# Side-chain changes in a helical minibinder against a small cysteine-rich domain

The site posed a problem of covering a largely nonpolar surface, rich in aromatic rings and spread over loops and a helix, while also satisfying exposed backbone groups and the charged side chains on nearby strands. The target was a cysteine-rich small domain-containing protein from Pseudomonadota, possibly just one domain of it, and the binder was a 65-residue design with two helices.

Target sequence: MEPKDTTYNEAFKGFTNTACPFYPCHKGVEREFNCLFCYCPLIAYECPGPYKVFTDKHGLKRKDCSDCTLPHNGYRQSWNFIQKWLERPVVWDGHEQTSPPVQRPREDETERG

Starting binder: SERRRFHRFVRRYQYRLMEIVDRGAENGESLAEVMRRVMRLRRRTMRRTYRFEEMVQRGEVNLNQ

Predicted structure:
């Protein structure tokens, strides 16, 4: 199932919640920022986005994704990115990021010239 | 397995999120009303995800399946 392309009344197709208490929550949030996928479903998985690792008060390693905008790049783009990475999910075990991150999923279409 | 169960849960979360948005549009709900439902679903998802991450880091989930 894919998300509907025609959503009445501007309901979240590509909205920015400027009334959010954490706004602006990411660098670059003032433009083309979609809040619908704010809690990224890839948080528990290997993913291409930039993240830092912190240890919470219970000793658990967590991702800090404050520098990542991949789930916020537009309704269709973010949906496609998320679904692509959920096709063969690999569970994240708490390790530091070891590969250069990808900020925009369209970069896998790479050098389209 | 716990890993497969969690993967299914994550996919269902994605579809439930879209259902909330689509129904809000059909019913003419305000952004605030829709966001309230989204935040409730998100909270449940965060709790389930945290529990799973805890299990993974304690070695209680088979990651080779």
């Amino acid at each position: 199932m894919e998300p509907k392309d025609t959503t009445y009344n501007e309901a979240f197709k590509g909205f920015t919640n400027t009334a959010c208490p954490f706004y602006p929550c990411h660098k670059g949030v003032e433009r083309e920022f979609n809040c619908l996928f704010c809690y990224c479903p890839l948080i528990a998985y290997e993913c291409p986005g930039p993240y830092k690792v912190f240890t919470d008060k219970h000793g658990l390693k967590r991702k800090d994704c404050s520098d990542c905008t991949l789930p916020h790049n537009g309704y269709r783009q973010s949906w496609n990115f998320i679904q692509k990475w959920l096709e063969r999910p690999v569970v994240w075990d708490g390790h530091e990021q070891t590969s250069p991150p990808v900020q925009r999923p369209r970069e896998d279409e790479t050098e389209r010239g | 397995s716990e890993r497969r169960r969690f993967h299914r849960f994550v996919r269902r979360y994605q579809y439930r999120l879209m259902e909330i948005v689509d129904r809000g549009a059909e019913n003419g709900e305000s952004l605030a009303e829709v966001m309230r439902r989204v935040m409730r679903l998100r909270r449940r998802t965060m709790r389930r995800t945290y529990r799973f991450e805890e299990m993974v880091q304690r070695g209680e989930v088979n990651l080779n399946q």

Nothing was measured at the bench: every structure and outcome here was computed. Each mutant was compared with the parent sequence, meaning the best design up to that point. All changes were in the binder, and contact partners belong to the target.

## Q14V+E33V+M39H

Binder Q14, on helix 1, lay against target P41, W79 and I82. E33 and M39, on helix 2, had no lasting contact with the target. The predicted binding verdict was an improvement, and this mutant became the parent sequence.

V14 kept the same partners, while V33 and H39 stayed out of contact. Elsewhere, binder Y13 reached target Y39, M18 reached target M1, and V38 reached target L36. Valine may have suited the nonpolar patch better than a polar amide, though no change was tested alone.

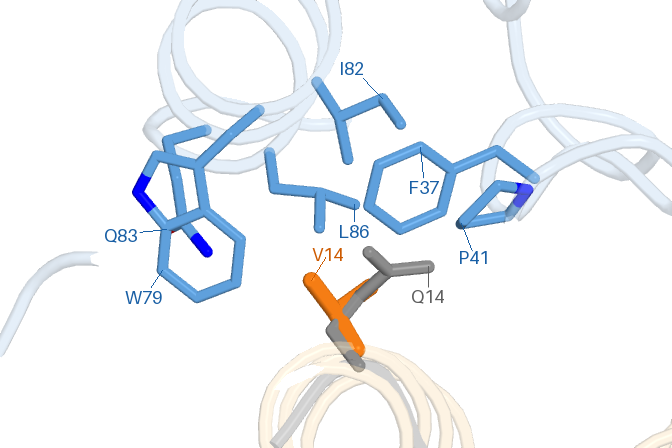
Q14V beside target P41, W79 and I82, with the old side chain gray, the new one orange and target residues blue. Dashes in these pictures mark polar contacts in a single prediction; the description keeps to bonds found in a majority of the models.

## Y15F+M46Y

Binder Y15, on helix 1, touched target M1 and W79, and M46, on helix 2, touched target Y39. These changes did essentially nothing to predicted binding, and the parent sequence was kept.

F15 retained only M1. Y46 kept Y39 and added packing and a hydrogen bond with target R62. Either the loss and gain offset each other, or neither mattered much.

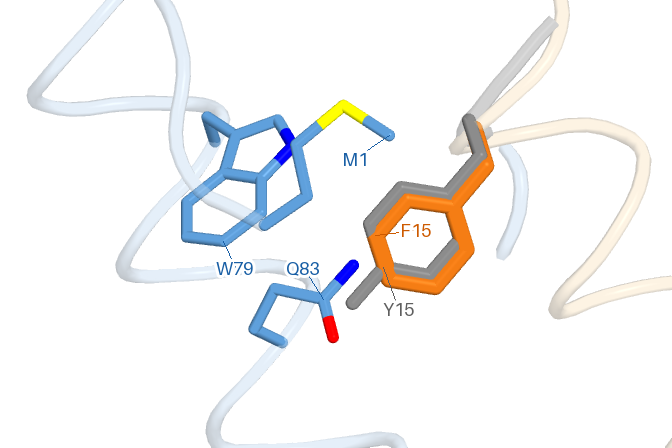
Y15F with target M1, W79 and Q83.

## F6Y+R42K

Binder F6, early in helix 1, rested on target A44 and Y45. R42, on helix 2, hydrogen-bonded to the backbone of target C35 and L36 and lay against Y39. Changed this way, the binder was expected to bind about as strongly, and the parent sequence stayed.

Both replacements reproduced the old contacts, although binder Y13 lost target Y39. Keeping an aromatic ring and a flexible cation apparently preserved the local chemistry.

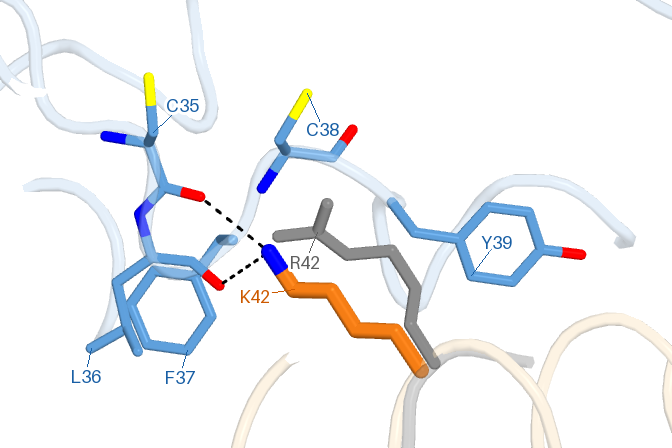
R42K with target C35 through Y39.

## F6M+F52N+L63V

Binder F6 covered target A44 and Y45, while F52 on helix 2 and L63 in the tail both met target V91. The mutant showed greatly reduced predicted binding and was dropped.

No reliable bound structure emerged, so new contacts could not be read. Removing two rings and shortening a leucine plausibly stripped nonpolar cover from this end of the site.

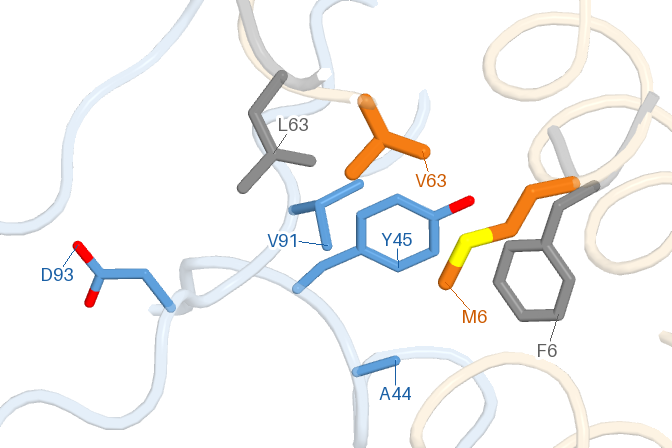
F6M and L63V with target A44, Y45, V91 and D93.

## H7F+Y15I

Binder H7, on helix 1, hydrogen-bonded to target Y45 and packed against it and P89. Y15 touched target M1 and W79. Mutant and parent sequence were predicted to bind about the same, so neither change was kept.

F7 gave up Y45 and lay on target L86 and P89, while I15 only grazed M1. Binder R11 lost its hydrogen bond to the L86 backbone. Nonpolar packing may have made up for the lost polar contacts, and a ring at position 15 seemed dispensable.

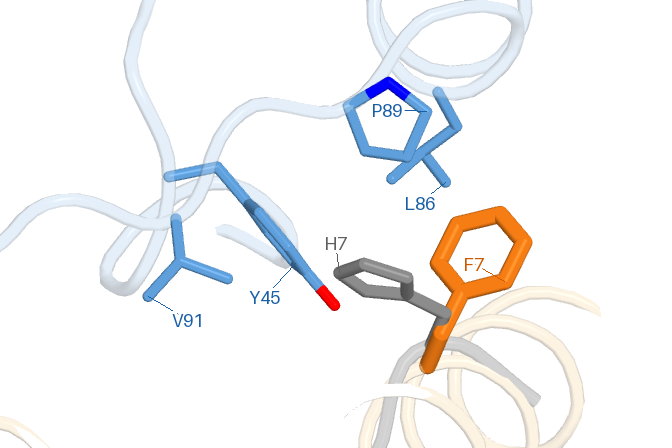
H7F with target Y45, L86, P89 and V91.

## H7L+Y15P

The same binder positions changed again: H7, which met target Y45 and P89, and Y15, which met M1 and W79. The mutant ranked below the parent sequence in predicted binding and was discarded.

L7 touched only P89, and P15 just brushed W79. Binder Y13 lost a hydrogen bond to the target Y39 backbone. Proline lacks the amide hydrogen that a helix needs and may have distorted helix 1, though leucine's sparser packing could also have contributed.

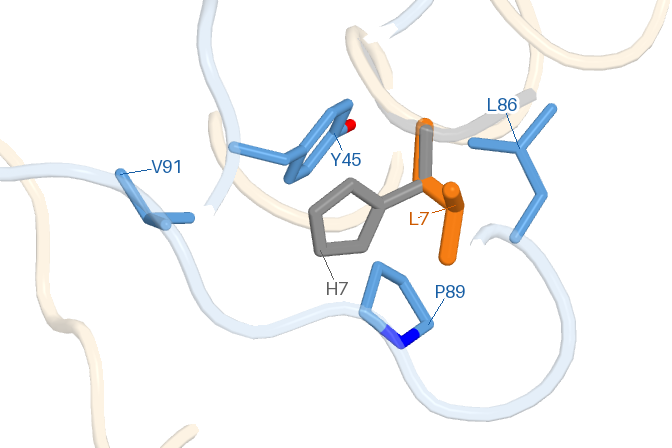
H7L with target Y45, L86, P89 and V91.

## F6Y+H7F

Binder F6 sat on target A44 and Y45, next to H7 on Y45 and P89. The computed binding verdict was steady, leaving the parent sequence in place.

Y6 kept its partners, and F7 again moved to L86 and P89, with binder R11 again losing its backbone hydrogen bond. Both positions seemed to accept an alternative aromatic ring.

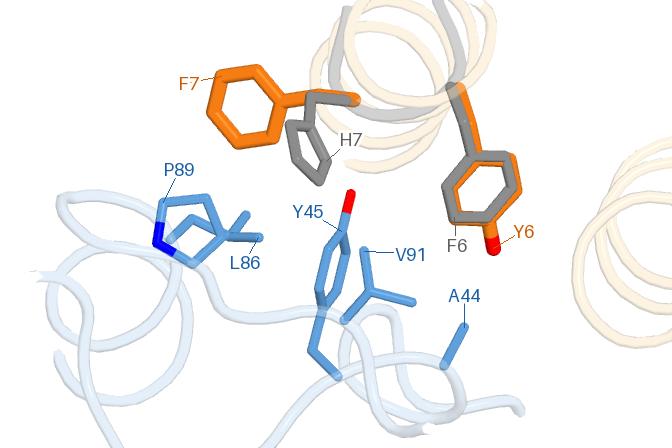
H7F and F6Y with target A44, Y45, L86, P89 and V91.

## V14Q+H39M

These changes restored two starting residues while retaining V33. Binder V14 had packed against target P41, W79 and I82, and H39 had no persistent partner. The effect on predicted binding was to reduce it, and the reversal was rejected.

Q14 did not reach I82, M39 remained out of contact, and binder V10, Y13 and M18 each lost packing. V33 alone therefore seemed insufficient for the earlier gain. V14, which touched the target directly, was the likelier contributor, but H39 could not be excluded.

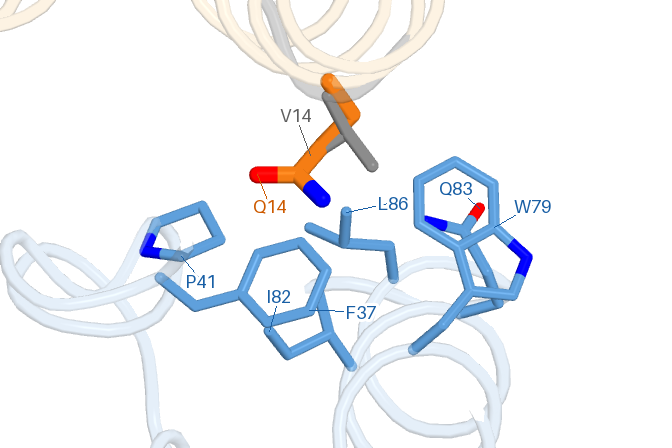
V14Q with target P41, W79, I82 and their neighbors.

## L17P+D22E+E53Q

On helix 1, binder L17 contacted target L36 and F37, and D22 contacted K4. On helix 2, E53 touched target A44 and formed a salt bridge with R62. So changed, the binder was expected to bind far less strongly, and it was set aside.

The model could not place it with confidence. A proline within helix 1 and the loss of the charge facing R62 were both plausible causes.

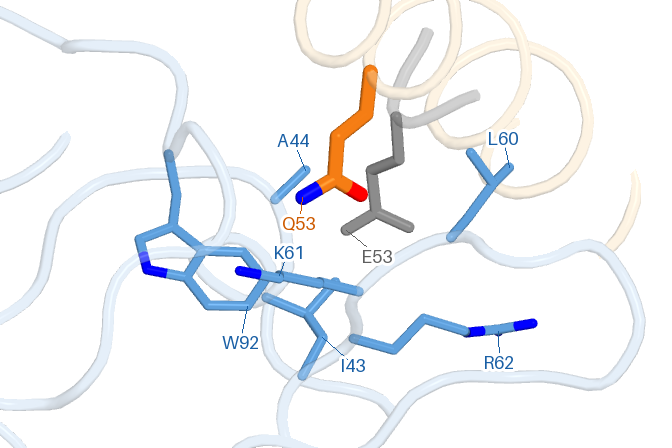
E53Q with target A44, R62 and nearby residues.

## Y15L+L17P+Q65N

Binder Y15 touched target M1 and W79, L17 touched L36 and F37, and the terminal Q65 had no regular partner. This mutant showed much weaker modelled binding and was not kept.

Its placement was also uncertain. L17P was common to this mutant and the previous one, and position 15 had tolerated other nonpolar residues, so helix disruption was the leading explanation.

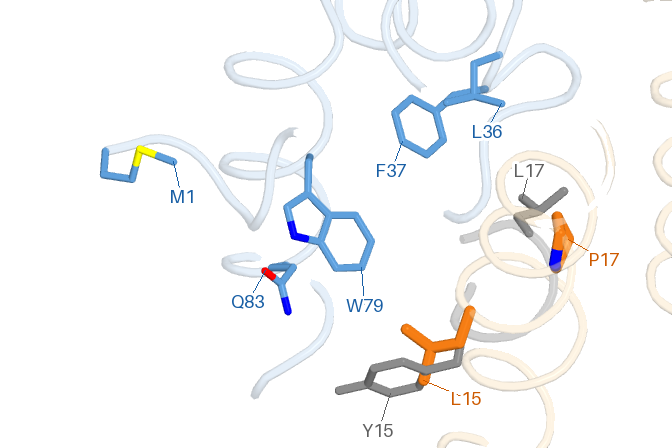
Y15L and L17P with target M1, L36, F37, W79 and Q83.

## F6P+E26P+E54M

On helix 1, binder F6 covered target A44 and Y45, and E26 formed a salt bridge with K4. E54, on helix 2, skimmed target L60. Against the parent sequence, the mutant was predicted to bind far more weakly, and it went no further.

No trustworthy complex was obtained. The prolines removed a ring and a charge and may have destabilized both ends of helix 1.

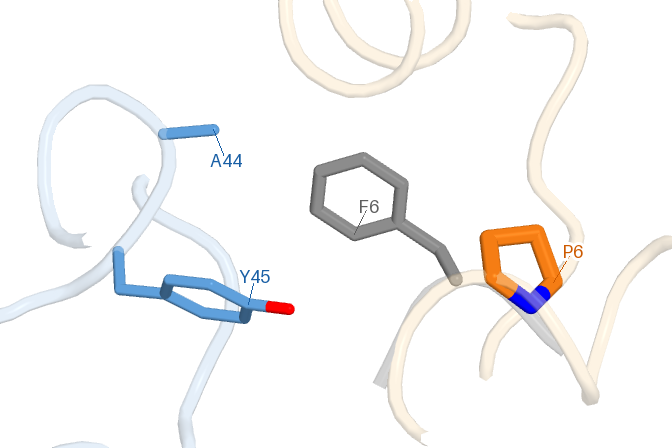
F6P with target A44 and Y45.

## Y13F+M18P+A25E

All three positions were on helix 1. Binder Y13 hydrogen-bonded to the target Y39 backbone and packed against Y39 and P41. M18 met target M1, E2, P3 and W79, and A25 met F12. The mutant ranked far below the parent sequence in predicted binding and was abandoned.

The binding mode was unresolved. A mid-helix proline, a missing hydroxyl and a charge beside an aromatic ring could each have hurt.

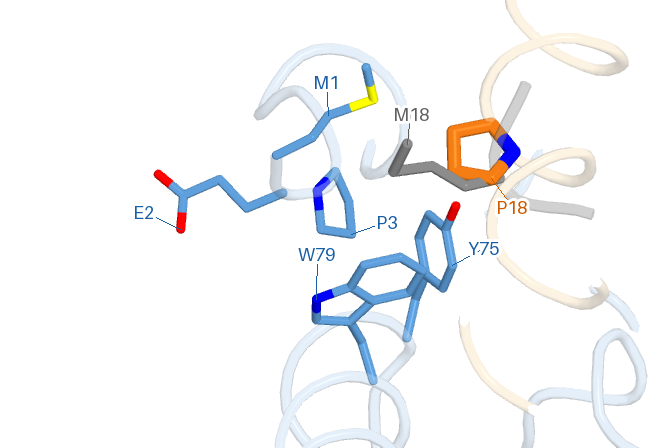
M18P, with the mutant laid onto the parent's pose, beside target M1, E2, P3, Y75 and W79.

## L17V+R42H

Binder L17 lay on target L36 and F37, while R42 hydrogen-bonded to the C35 and L36 backbone and touched target Y39. The predicted binding verdict was a large improvement, and this mutant became the parent sequence.

V17 touched only L36. H42 made neither hydrogen bond and packed against target C38 and Y39. Binder V14 gained target F37, and M18 gained F12 while losing M1. Shorter side chains may have let the helices settle better on this loop, although the contacts did not fully explain so large a gain or assign it to either change.

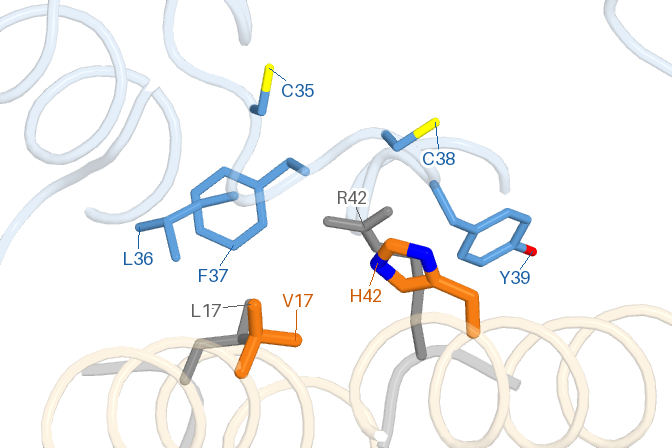
R42H and L17V with target C35 through Y39.

## V17H+V21A+Y50V

On helix 1, binder V17 touched target L36, and V21 touched F12, F15 and L36. Y50, on helix 2, hydrogen-bonded to target D56 and lay against L60 and R62. These changes sharply reduced predicted binding and were not adopted.

H17 touched L36 and F37 and added a hydrogen bond to the L36 backbone. However, A21 met only target K13, V50 scarcely reached L60 and R62, and binder V14 and M18 lost F37 and F12. The new bond probably could not offset so much lost packing.

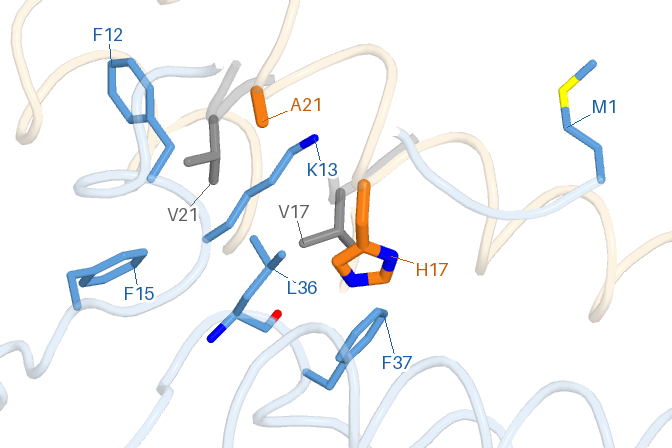
V21A and V17H with target F12, K13, F15, L36 and F37.

## V10A+Y13I+F52H

Binder V10, on helix 1, sat among target P41, Y45 and L86. Y13 touched P41 and hydrogen-bonded to the target Y39 backbone, and F52 covered V91. The resulting binder was expected to bind much less strongly, so the parent sequence remained.

A10 and H52 made only glancing contacts, I13 had no stable partner, and binder H7 lost Y45. Smaller or more polar side chains likely left these nonpolar patches poorly covered.

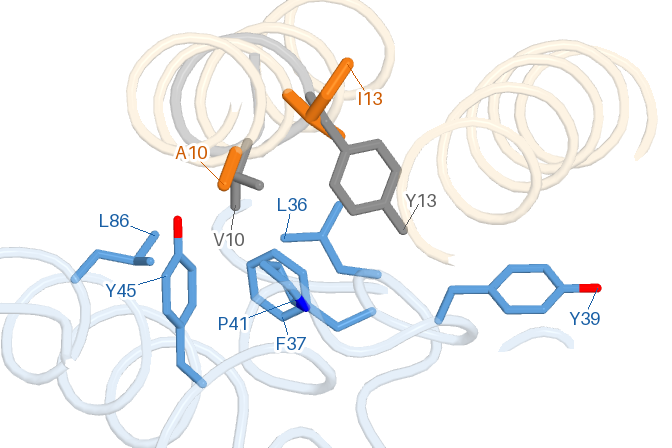
V10A and Y13I with target Y39, P41, Y45, L86 and their neighbors.

## Y13R+M46I

Binder Y13 met target P41 and the Y39 backbone, while M46 packed against Y39. The mutant showed reduced predicted binding and was not carried forward.

I46 kept Y39, but R13 found no lasting partner, and binder M18 and V21 both lost target F12. As with isoleucine, replacing Y13 forfeited both its packing and its hydrogen bond, making it the likelier cause.

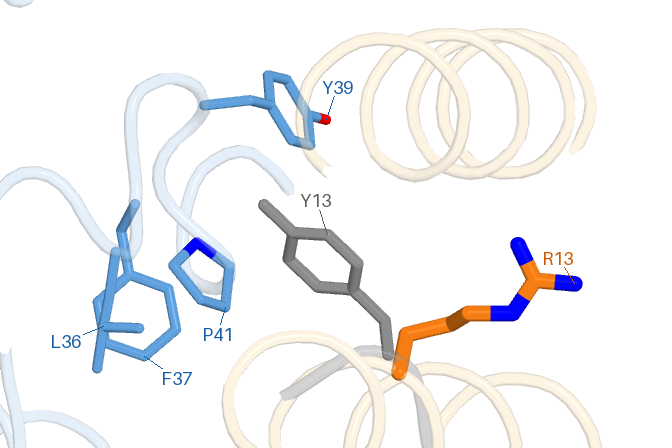
Y13R with target L36, F37, Y39 and P41.

## The resulting design

The best design carried Q14V+L17V+E33V+M39H+R42H. It was predicted to bind far better than the starting binder, with a confidently modelled interface.

Final binder: SERRRFHRFVRRYVYRVMEIVDRGAENGESLAVVMRRVHRLHRRTMRRTYRFEEMVQRGEVNLNQ

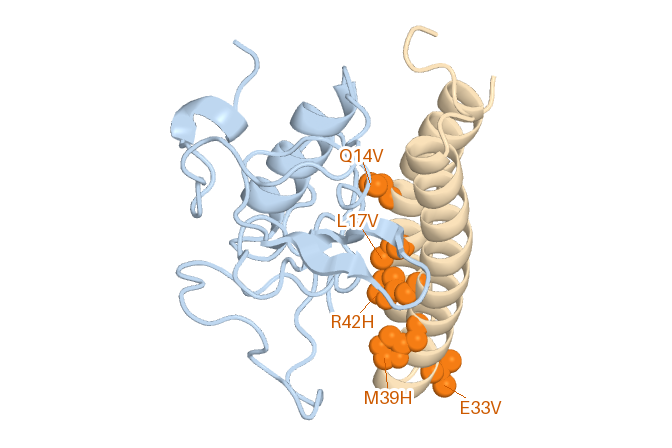
The final complex, with the target pale blue, the binder pale orange and the side chains that differ from the start as orange spheres.

## What the target wanted

The predictions favored a nonpolar face on binder helix 1: V10 and V14 around target P41, V17 on L36, and M18 and V21 on F12. They also favored Y13, which combined ring packing with a backbone hydrogen bond. Positions 6 and 7 accepted alternative aromatic rings, and position 15 accepted phenylalanine or isoleucine.

On helix 2, the best design placed compact H42 against target C38 and Y39, Y50 against D56 and L60, acidic E53 opposite R62, and F52 on V91. Because changes came in groups, these individual preferences remained inferences.

The predictions disfavored proline in helix 1, replacement of Y13, and combinations that shrank or made polar the side chains at binder positions 10, 21, 50 and 52. An added hydrogen bond did not guarantee better predicted binding, and well-fitted nonpolar packing appeared to matter more.